# Designing a minibinder against FliS

The target is the flagellar secretion chaperone FliS from Betaproteobacteria.

Target sequence: MYGQNAANAYRKVGLETGVIAASPHQLIMMLFDGAKAALTKARVHFEDGRIADRGLALSKAIGIIGGLRDGLDMDAGGELSRNLRDLYDYMGQRLLEANLENDVVKVQEVDTLLDTIASAWRAITPAAGTGAPAAQAGTGVRYE

Starting binder: DDDDDDDDDDRRRRRRRRKWRPLILPVLDQLEELIERRLERLERDGGDEPLAEALRKVLKKIDRMRKAVRR

Folding the sequences together gives this model.
């Protein structure tokens, strides 16, 4: 069983962003939550007509999704990592189109898809990728 | 009575030309397979009921998303 796919790839993203308050699994979940929060703000600003604030919220969501994309380990992640990369690229482009076309439905589509991916990630990673080795923190791995 | 239908067809063609189905469905299939394998292992090992229920809920989410994408 080769369980080093996407969980290992996302661990790298957490270390590069400099967020040190949480485990790698929690950092990935925080990125998903952050992107969803930015999409919620964007939807509010589609409704109130604040186009500059809409653009800022969409740019934040796009940046977080780009971070999830860039954190994939294409060597270790296999076909799922490649398919996820392409899907994250689609999500970013969909959000740019939503802003250009004033189309909040595209934002809702990305949000639902992101929620589905995050839910699946949560279900498949708690035991396999981060819990068991990290739960035994005294295993001798030390960062100076 | 069908002028609105022509406009809707044009918008639907633009959506279909973007072809996002081929990007979403493989990811859903791969996630589903991973979740199904874990659920099958839990059933074989006399598994954790709360985890098995969580996995079944995610499988339902994936199915709903698949149906929405095919719409």
């Amino acid at each position: 069983m080769y369980g080093q796919n996407a969980a290992n790839a996302y661990r790298k993203v957490g270390l590069e962003t400099g967020v040190i308050a949480a485990s790698p699994h929690q950092l990935i979940m925080m990125l998903f939550d952050g992107a969803k929060a930015a999409l919620t703000k964007a939807r509010v600003h589609f409704e109130d007509g604040r186009i500059a604030d809409r653009g800022l919220a969409l740019s934040k969501a796009i940046g977080i999704i780009g971070g999830l994309r860039d954190g994939l380990d294409m060597d270790a992640g296999g076909e799922l990592s490649r398919n996820l990369r392409d899907l994250y690229d689609y999500m970013g482009q969909r959000l740019l189109e939503a802003n250009l076309e004033n189309d909040v439905v595209k934002v809702q589509e990305v949000d639902t898809l992101l929620d589905t991916i995050a839910s699946a990630w949560r279900a498949i990673t708690p035991a396999a990728g981060t819990g068991a080795p990290a739960a035994q923190a005294g295993t001798g791995v030390r960062y100076e | 009575d069908d002028d609105d239908d022509d406009d809707d067809d044009d918008r639907r063609r633009r959506r279909r030309r973007r072809k996002w189905r081929p990007l979403i469905l493989p990811v859903l299939d791969q996630l589903e397979e991973l979740i199904e394998r874990r659920l099958e292992r839990l059933e074989r090992d006399g598994g954790d009921e709360p985890l098995a229920e969580a996995l079944r809920k995610v499988l339902k989410k994936i199915d709903r998303m698949r149906k929405a994408v095919r719409r």

The structures here are computed, so every effect on binding is a prediction rather than a measurement.

## 1. Is the p.Trp20Asp + p.Gly47Glu + p.Pro50Ala candidate going to bind the target worse?

Result: Yes, it is predicted to bind worse. In the starting binder, Trp20 on helix 1 rests against target Tyr90 and Glu109, while Gly47 (loop) and Pro50 (helix 2) make no lasting contact. The candidate cannot be placed reliably, and no single mutation can be blamed. The starting sequence remains the working design.

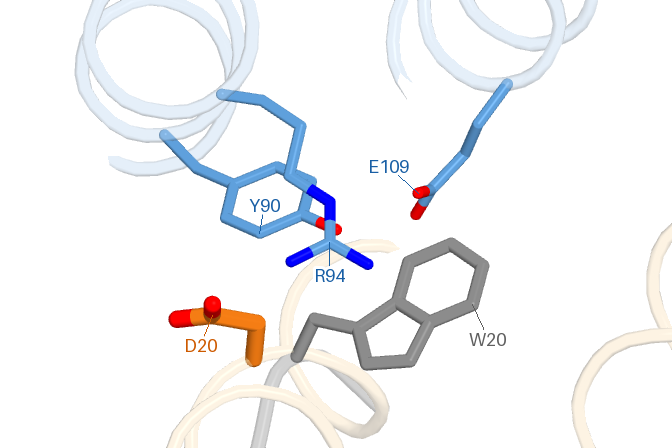
The p.Trp20Asp site near target Tyr90, Arg94 and Glu109, with the old side chain gray, the new one orange and target residues blue. In every panel, a dashed line is a polar contact in that particular model; the text goes by what most predictions agree on, which may be fewer bonds.

## 2. Does p.Ile35Val enhance binding?

Result: No, predicted binding is unaltered. Ile35, on helix 1, touches target Ala120 and Ile124. The shorter valine keeps only Ile124, while binder Trp20 picks up target Arg94. A smaller hydrophobic residue seems sufficient, but the working design stays.

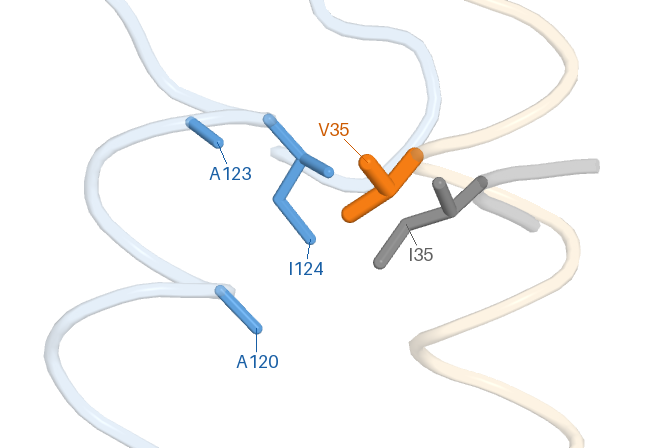
The p.Ile35Val site beside target Ala120, Ala123 and Ile124.

## 3. Does p.Leu31Trp improve binding, or is it a liability?

Result: It's a predicted liability and is dropped. Leu31, on helix 1, nestles against target Leu80 and Ala120. With tryptophan, no convincing complex forms, probably because the rings are too bulky for this spot.

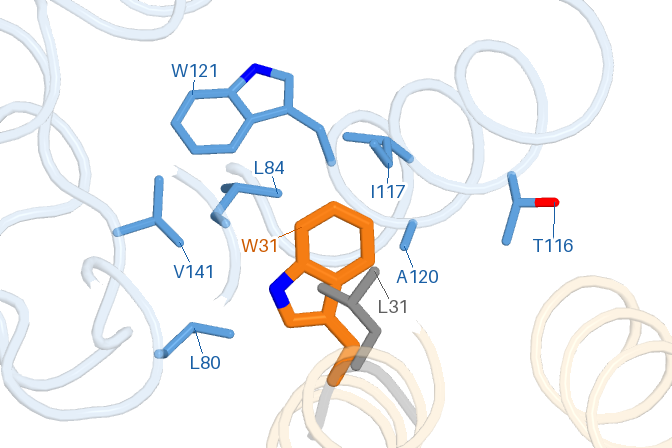
The p.Leu31Trp site among target Leu80, Leu84, Ile117 and Ala120.

## 4. Will p.Ile35Val + p.Val58Ala + p.Met65Thr weaken binding?

Result: No, modelled binding improves, and this becomes the working design. On helix 2, Met65 lay against target Thr112 and Leu113, whereas threonine hydrogen-bonds to target Thr116. Val58 pressed on target Ser119 and Ala120; alanine only grazes these and Ala123.

Binder Val35 holds target Ala120 and Ile124, and binder Leu31 gains target Ile117, although binder Arg38 loses its hydrogen bond to the target's Ala123 backbone. Smaller side chains may let the helices seat better. Val35 was neutral alone, but the individual contributions cannot be separated.

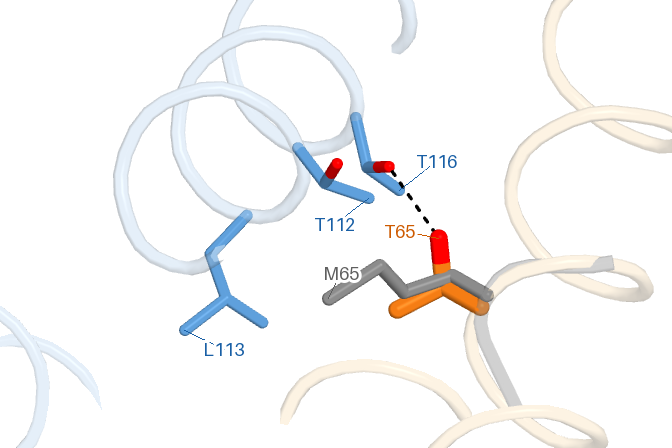
The p.Met65Thr site beside target Thr112, Leu113 and Thr116.

## 5. Does p.Glu49Pro strengthen binding?

Result: No, computed binding is about the same, so the mutation is left out. Neither residue engages the target. Position 49 lies near the start of helix 2, where proline is often tolerated.

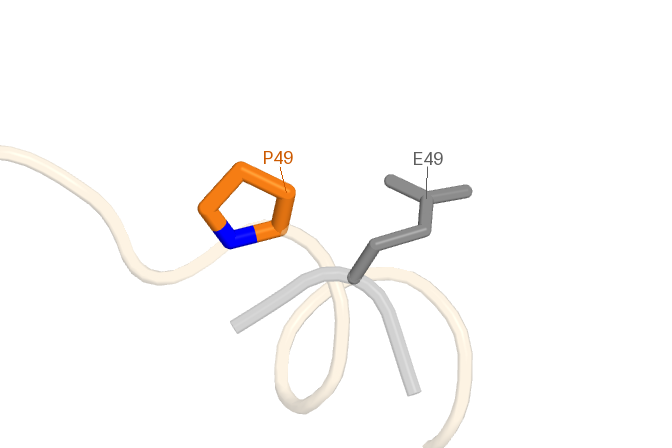
The p.Glu49Pro site, with no target residue close enough to draw.

## 6. Is p.Val35Phe an improvement or a liability?

Result: It's a severe predicted liability and is discarded. Binder Val35 fits against target Ala120 and Ile124, but phenylalanine leaves no dependable binding mode. Since isoleucine and valine both fit, the ring probably needs more room than is available.

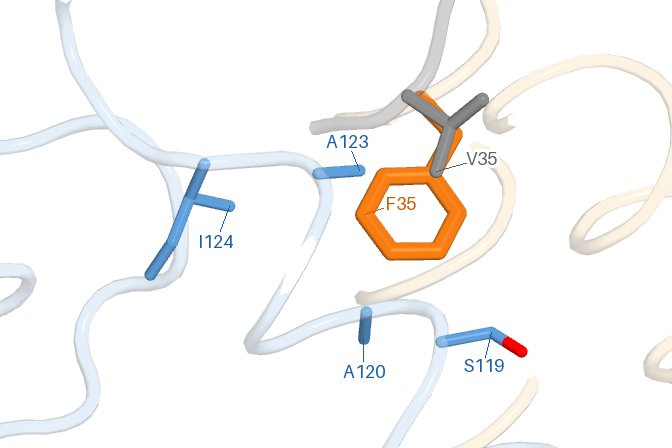
The p.Val35Phe site near target Ala120, Ala123 and Ile124.

## 7. Is the p.Ala58Asn candidate going to bind worse?

Result: Yes, it is predicted to bind worse, so Ala58 stays. Alanine brushes target Ser119, Ala120 and Ala123. Asparagine leans on them and hydrogen-bonds to the Ser119 backbone, but binder Val35 loses target Ala120. The new bond may not repay the cost of burying a polar group.

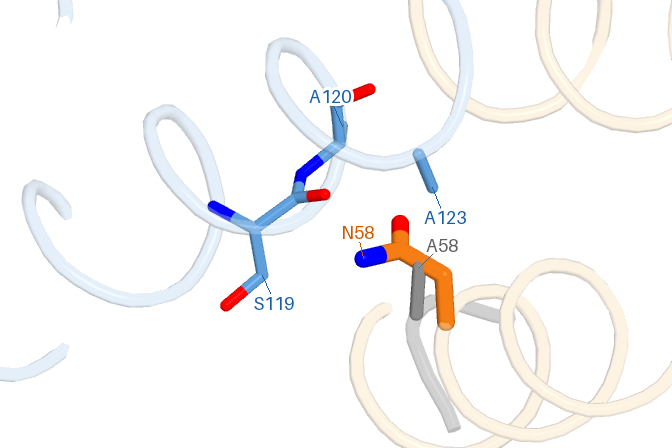
The p.Ala58Asn site facing target Ser119, Ala120 and Ala123.

## 8. Does p.Arg38Glu enhance binding?

Result: No, modelled binding is unaltered, and Arg38 stays. This helix 1 arginine hydrogen-bonds to the backbone of target Ile124. Glutamate rests against Ile124 instead, and binder Leu34 gains target Thr139. Neither the bond nor the positive charge appears essential.

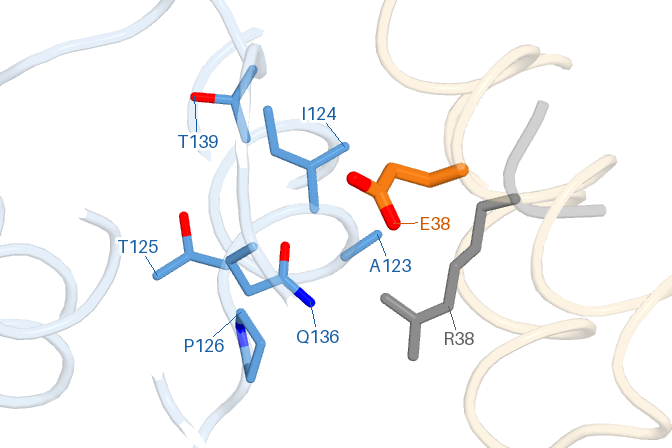
The p.Arg38Glu site near target Ala123, Ile124 and Pro126.

## 9. Does p.Leu34Asn help binding or hurt it?

Result: It hurts predicted binding and is dropped. Leu34, on helix 1, covers target Ile124. Asparagine gives that up and hydrogen-bonds to the backbone of target Ala6, apparently a poor exchange for hydrophobic contact.

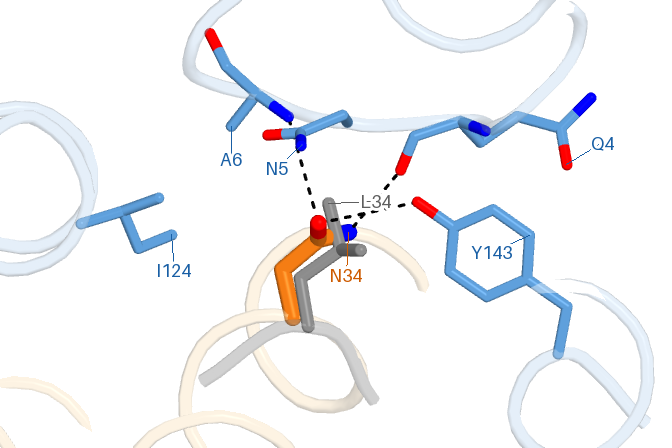
The p.Leu34Asn site near target Ala6 and Ile124, with the old binder overlaid on the new pose.

## 10. Will the p.Leu34Tyr candidate bind worse?

Result: Yes, far worse in the prediction, so Leu34 stays. Its contact with target Ile124 gives way to an uncertain placement of the binder. Like asparagine, tyrosine brings a polar group to a hydrophobic spot, and its bulk may add to the problem.

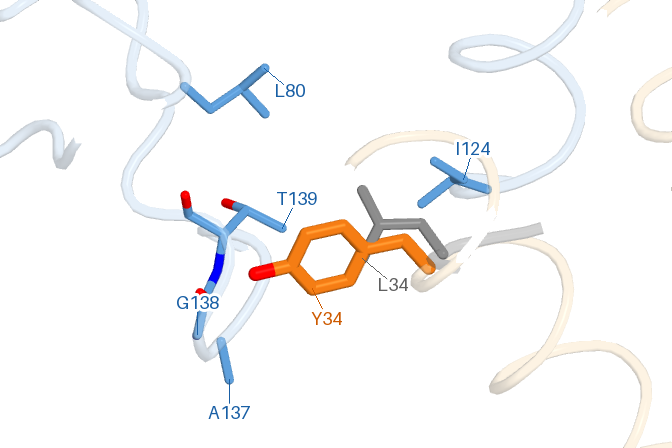
The p.Leu34Tyr site near target Leu80 and Ile124.

## 11. Does p.Leu31Lys enhance binding?

Result: No, it sharply reduces predicted binding and is discarded. Binder Leu31 now sits against target Ile117 and Ala120, and lysine yields no reliable complex. Burying a charge there is probably costly. Together with the tryptophan result, this suggests that both size and hydrophobicity matter.

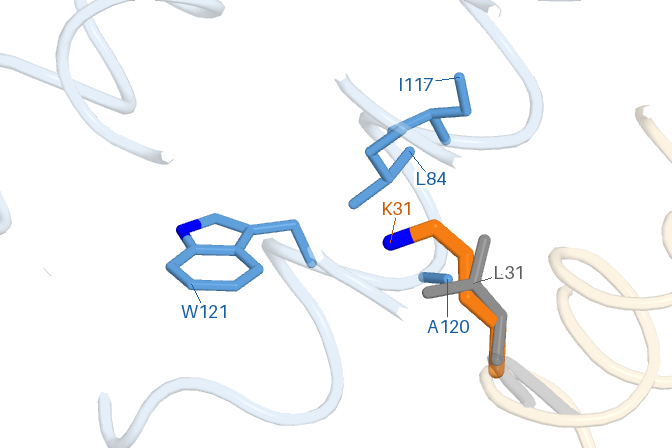
The p.Leu31Lys variant overlaid on the earlier pose, among target Leu84, Ile117, Ala120 and Trp121.

## 12. Does p.Arg16Lys + p.Ala52Gln + p.Arg71Ala improve binding, or is it a liability?

Result: It's a predicted liability, and none of the mutations is kept. Arg16, on helix 1, lies near the like charges of target Arg94 and Lys106. Lysine remains near Lys106 but forms a salt bridge with target Glu101. Binder positions 52 (helix 2) and 71 (the terminus) stay clear of the target throughout. These contacts don't explain the decline.

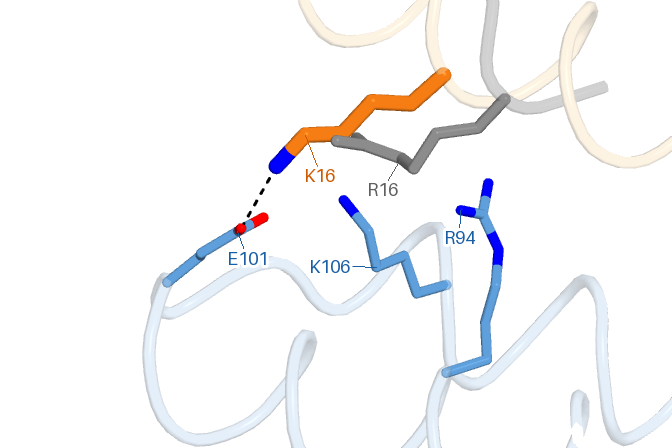
The p.Arg16Lys site near target Arg94, Glu101 and Lys106.

## 13. Is the p.Ala54Gln candidate going to bind worse?

Result: No, it is predicted to bind better and becomes the working design. Ala54, on helix 2, skims target Ala123, and the longer glutamine also reaches lightly to Arg122. A polar side chain plausibly suits this charged edge.

Elsewhere, binder Trp20 regains target Glu109 and binder Arg16 leaves the like charge of target Lys106, while binder Lys61 loses its hydrogen bond to target Ser119. The benefit may therefore be partly indirect.

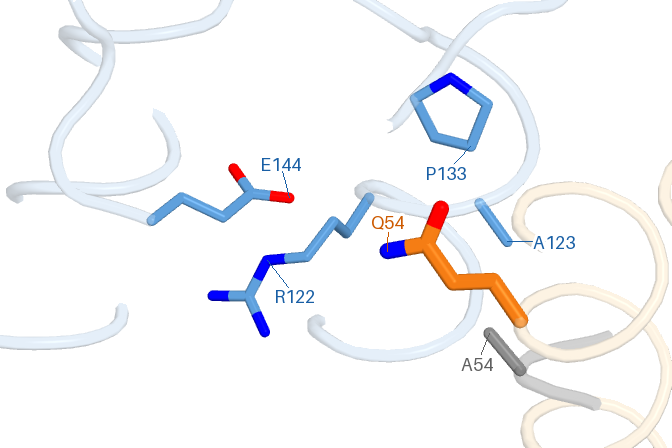
The p.Ala54Gln site beside target Arg122 and Ala123.

## 14. Does p.Pro26Thr enhance binding?

Result: Yes, it enhances predicted binding and joins the working design. Either residue only grazes target Asn83, but the binder shifts. Its Leu23 moves from target Tyr90 to Asn83 and Leu87, and its Gln54 settles against target Arg122. Binder Trp20 and Val27 lose target Glu109 and Leu84, respectively.

Proline lacks the backbone NH needed for helical hydrogen bonding, so replacing it may let helix 1 relax into a better fit.

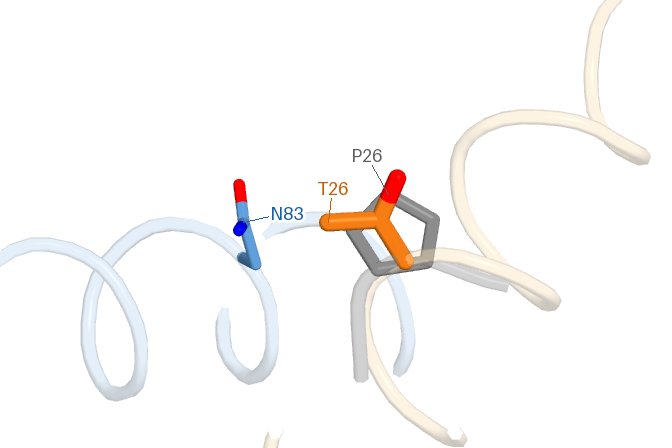
The p.Pro26Thr site beside target Asn83.

## 15. Is p.Asp6Pro + p.Asp10Gly + p.Asp45Ala an improvement or a liability?

Result: Neither; it's neutral in the model and is not kept. These helix 1 positions make no lasting target contact before or after, which may be why losing their negative charges matters little.

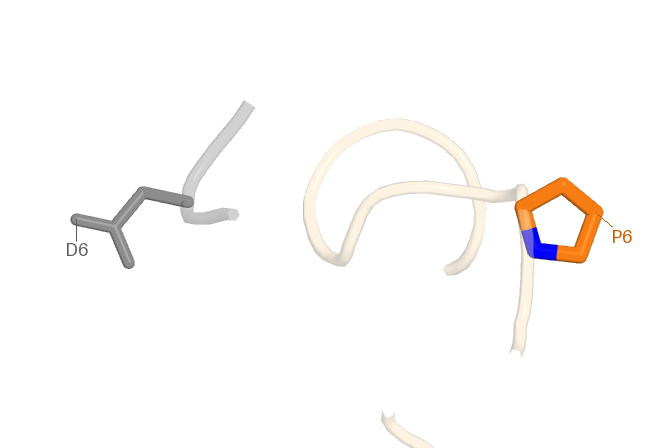
The p.Asp6Pro site, with the old binder overlaid on the new pose and no target residue nearby.

## 16. Will p.Pro50Ala weaken binding?

Result: No, predicted binding is about equal, and Pro50 stays. Neither residue engages the target. Unlike Pro26, this proline sits near the start of its helix, where it probably causes little strain.

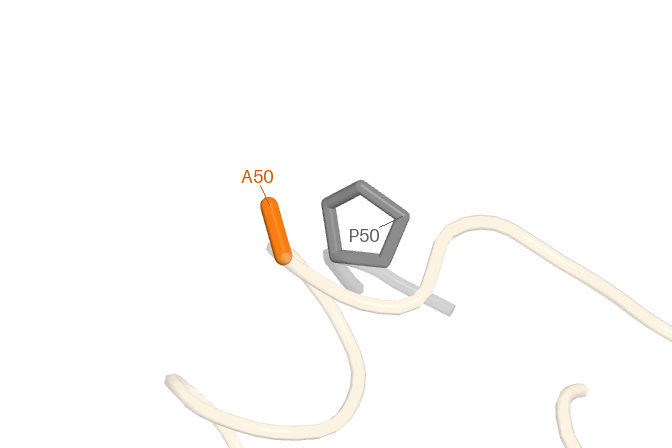
The p.Pro50Ala site, with no target residue in range.

## 17. Does p.Arg11Ala strengthen binding?

Result: No, computed binding is unaltered, and Arg11 stays. Neither arginine nor alanine holds on to the target from this early stretch of helix 1, so the charge appears dispensable.

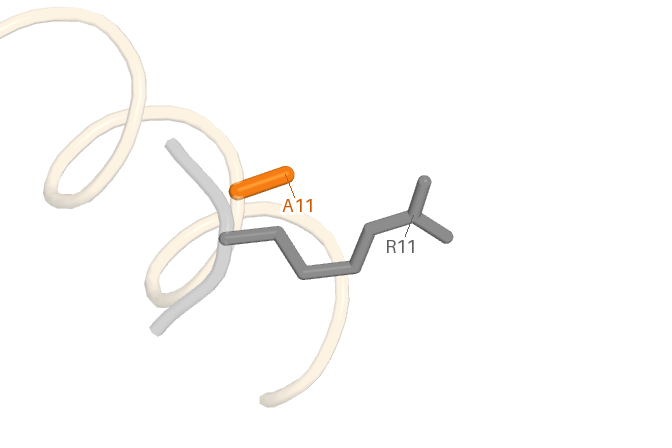
The p.Arg11Ala site, with the old binder overlaid on the new pose and no target residue nearby.

## 18. Does p.Asp10Gly improve binding, or is it a liability?

Result: Neither; it's predicted to be neutral and is left out. Binder position 10 remains away from the target. Binder Gln54 loses its firm contact with target Arg122, suggesting that this contact is not critical by itself.

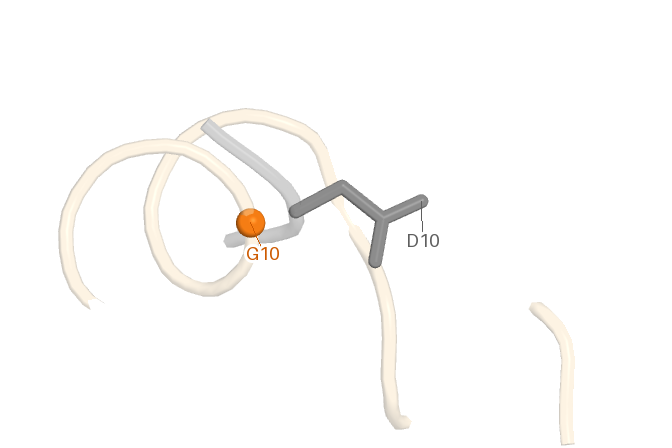
The p.Asp10Gly site, with no target residue close by.

## 19. Is the p.Asp1Asn + p.Trp20Asp + p.Glu33Ala candidate going to bind worse?

Result: No, it is predicted to bind about equally, and the working design stays. Aspartate rests against target Tyr90 as tryptophan did, and binder positions 1 and 33 make no lasting contact. The large ring thus seems dispensable here. Candidate 1 also carried p.Trp20Asp, but with different companions and in an earlier design.

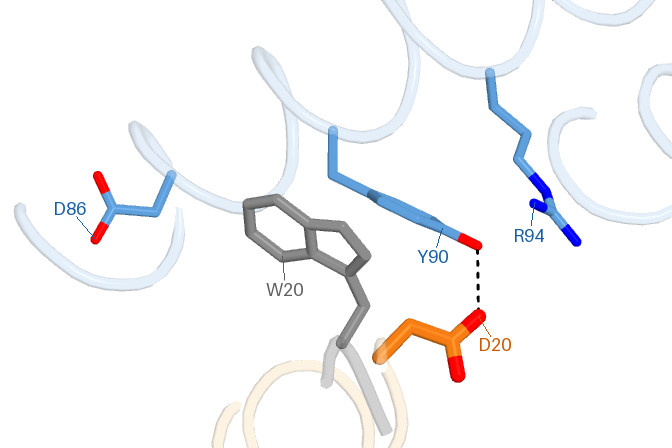
The p.Trp20Asp site near target Asp86, Tyr90 and Arg94.

## What FliS wants from a binder

The best design comes from candidate 14 and carries p.Pro26Thr + p.Ile35Val + p.Ala54Gln + p.Val58Ala + p.Met65Thr. It is predicted to bind far better than the start, with a confidently modelled interface.

Final binder: DDDDDDDDDDRRRRRRRRKWRPLILTVLDQLEELVERRLERLERDGGDEPLAEQLRKALKKIDRTRKAVRR

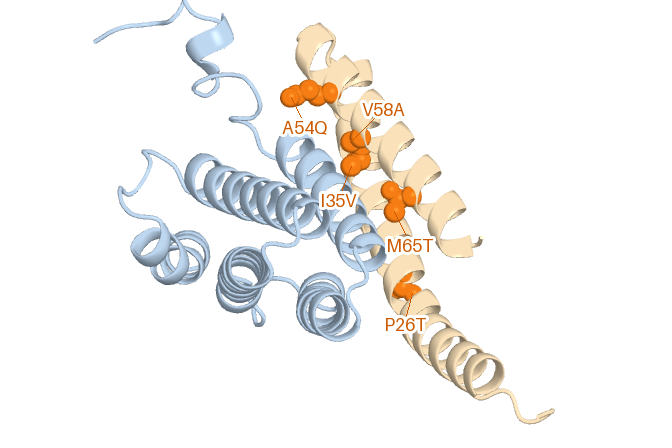
The final complex, with the target pale blue, the binder pale orange and side chains that differ from the start as orange spheres.

On helix 1, the predictions favor medium-sized aliphatic side chains: Leu31 against target Ile117 and Ala120, Leu34 against Ile124, and valine or isoleucine at 35 against Ala120 and Ile124. Binder Leu23, Ile24 and Val27 extend this surface across target Leu87, Tyr90 and Leu113, and Gln30 hydrogen-bonds to target Asn83, though none of these binder residues was varied. At 26, threonine is preferred to proline.

On helix 2, they favor glutamine at 54 near target Arg122, and a small Ala58 together with Thr65, which hydrogen-bonds to target Thr116. The unvaried binder residues Leu51 and Leu55 cover target Ala123, Ile62 meets target Thr116, and Lys61 forms a salt bridge with target Asp115.

The predictions disfavor aromatic rings at binder positions 31, 34 and 35, lysine at 31, and asparagine at 34 or 58. At this hydrophobic center, a close fit appears to matter more than an extra hydrogen bond.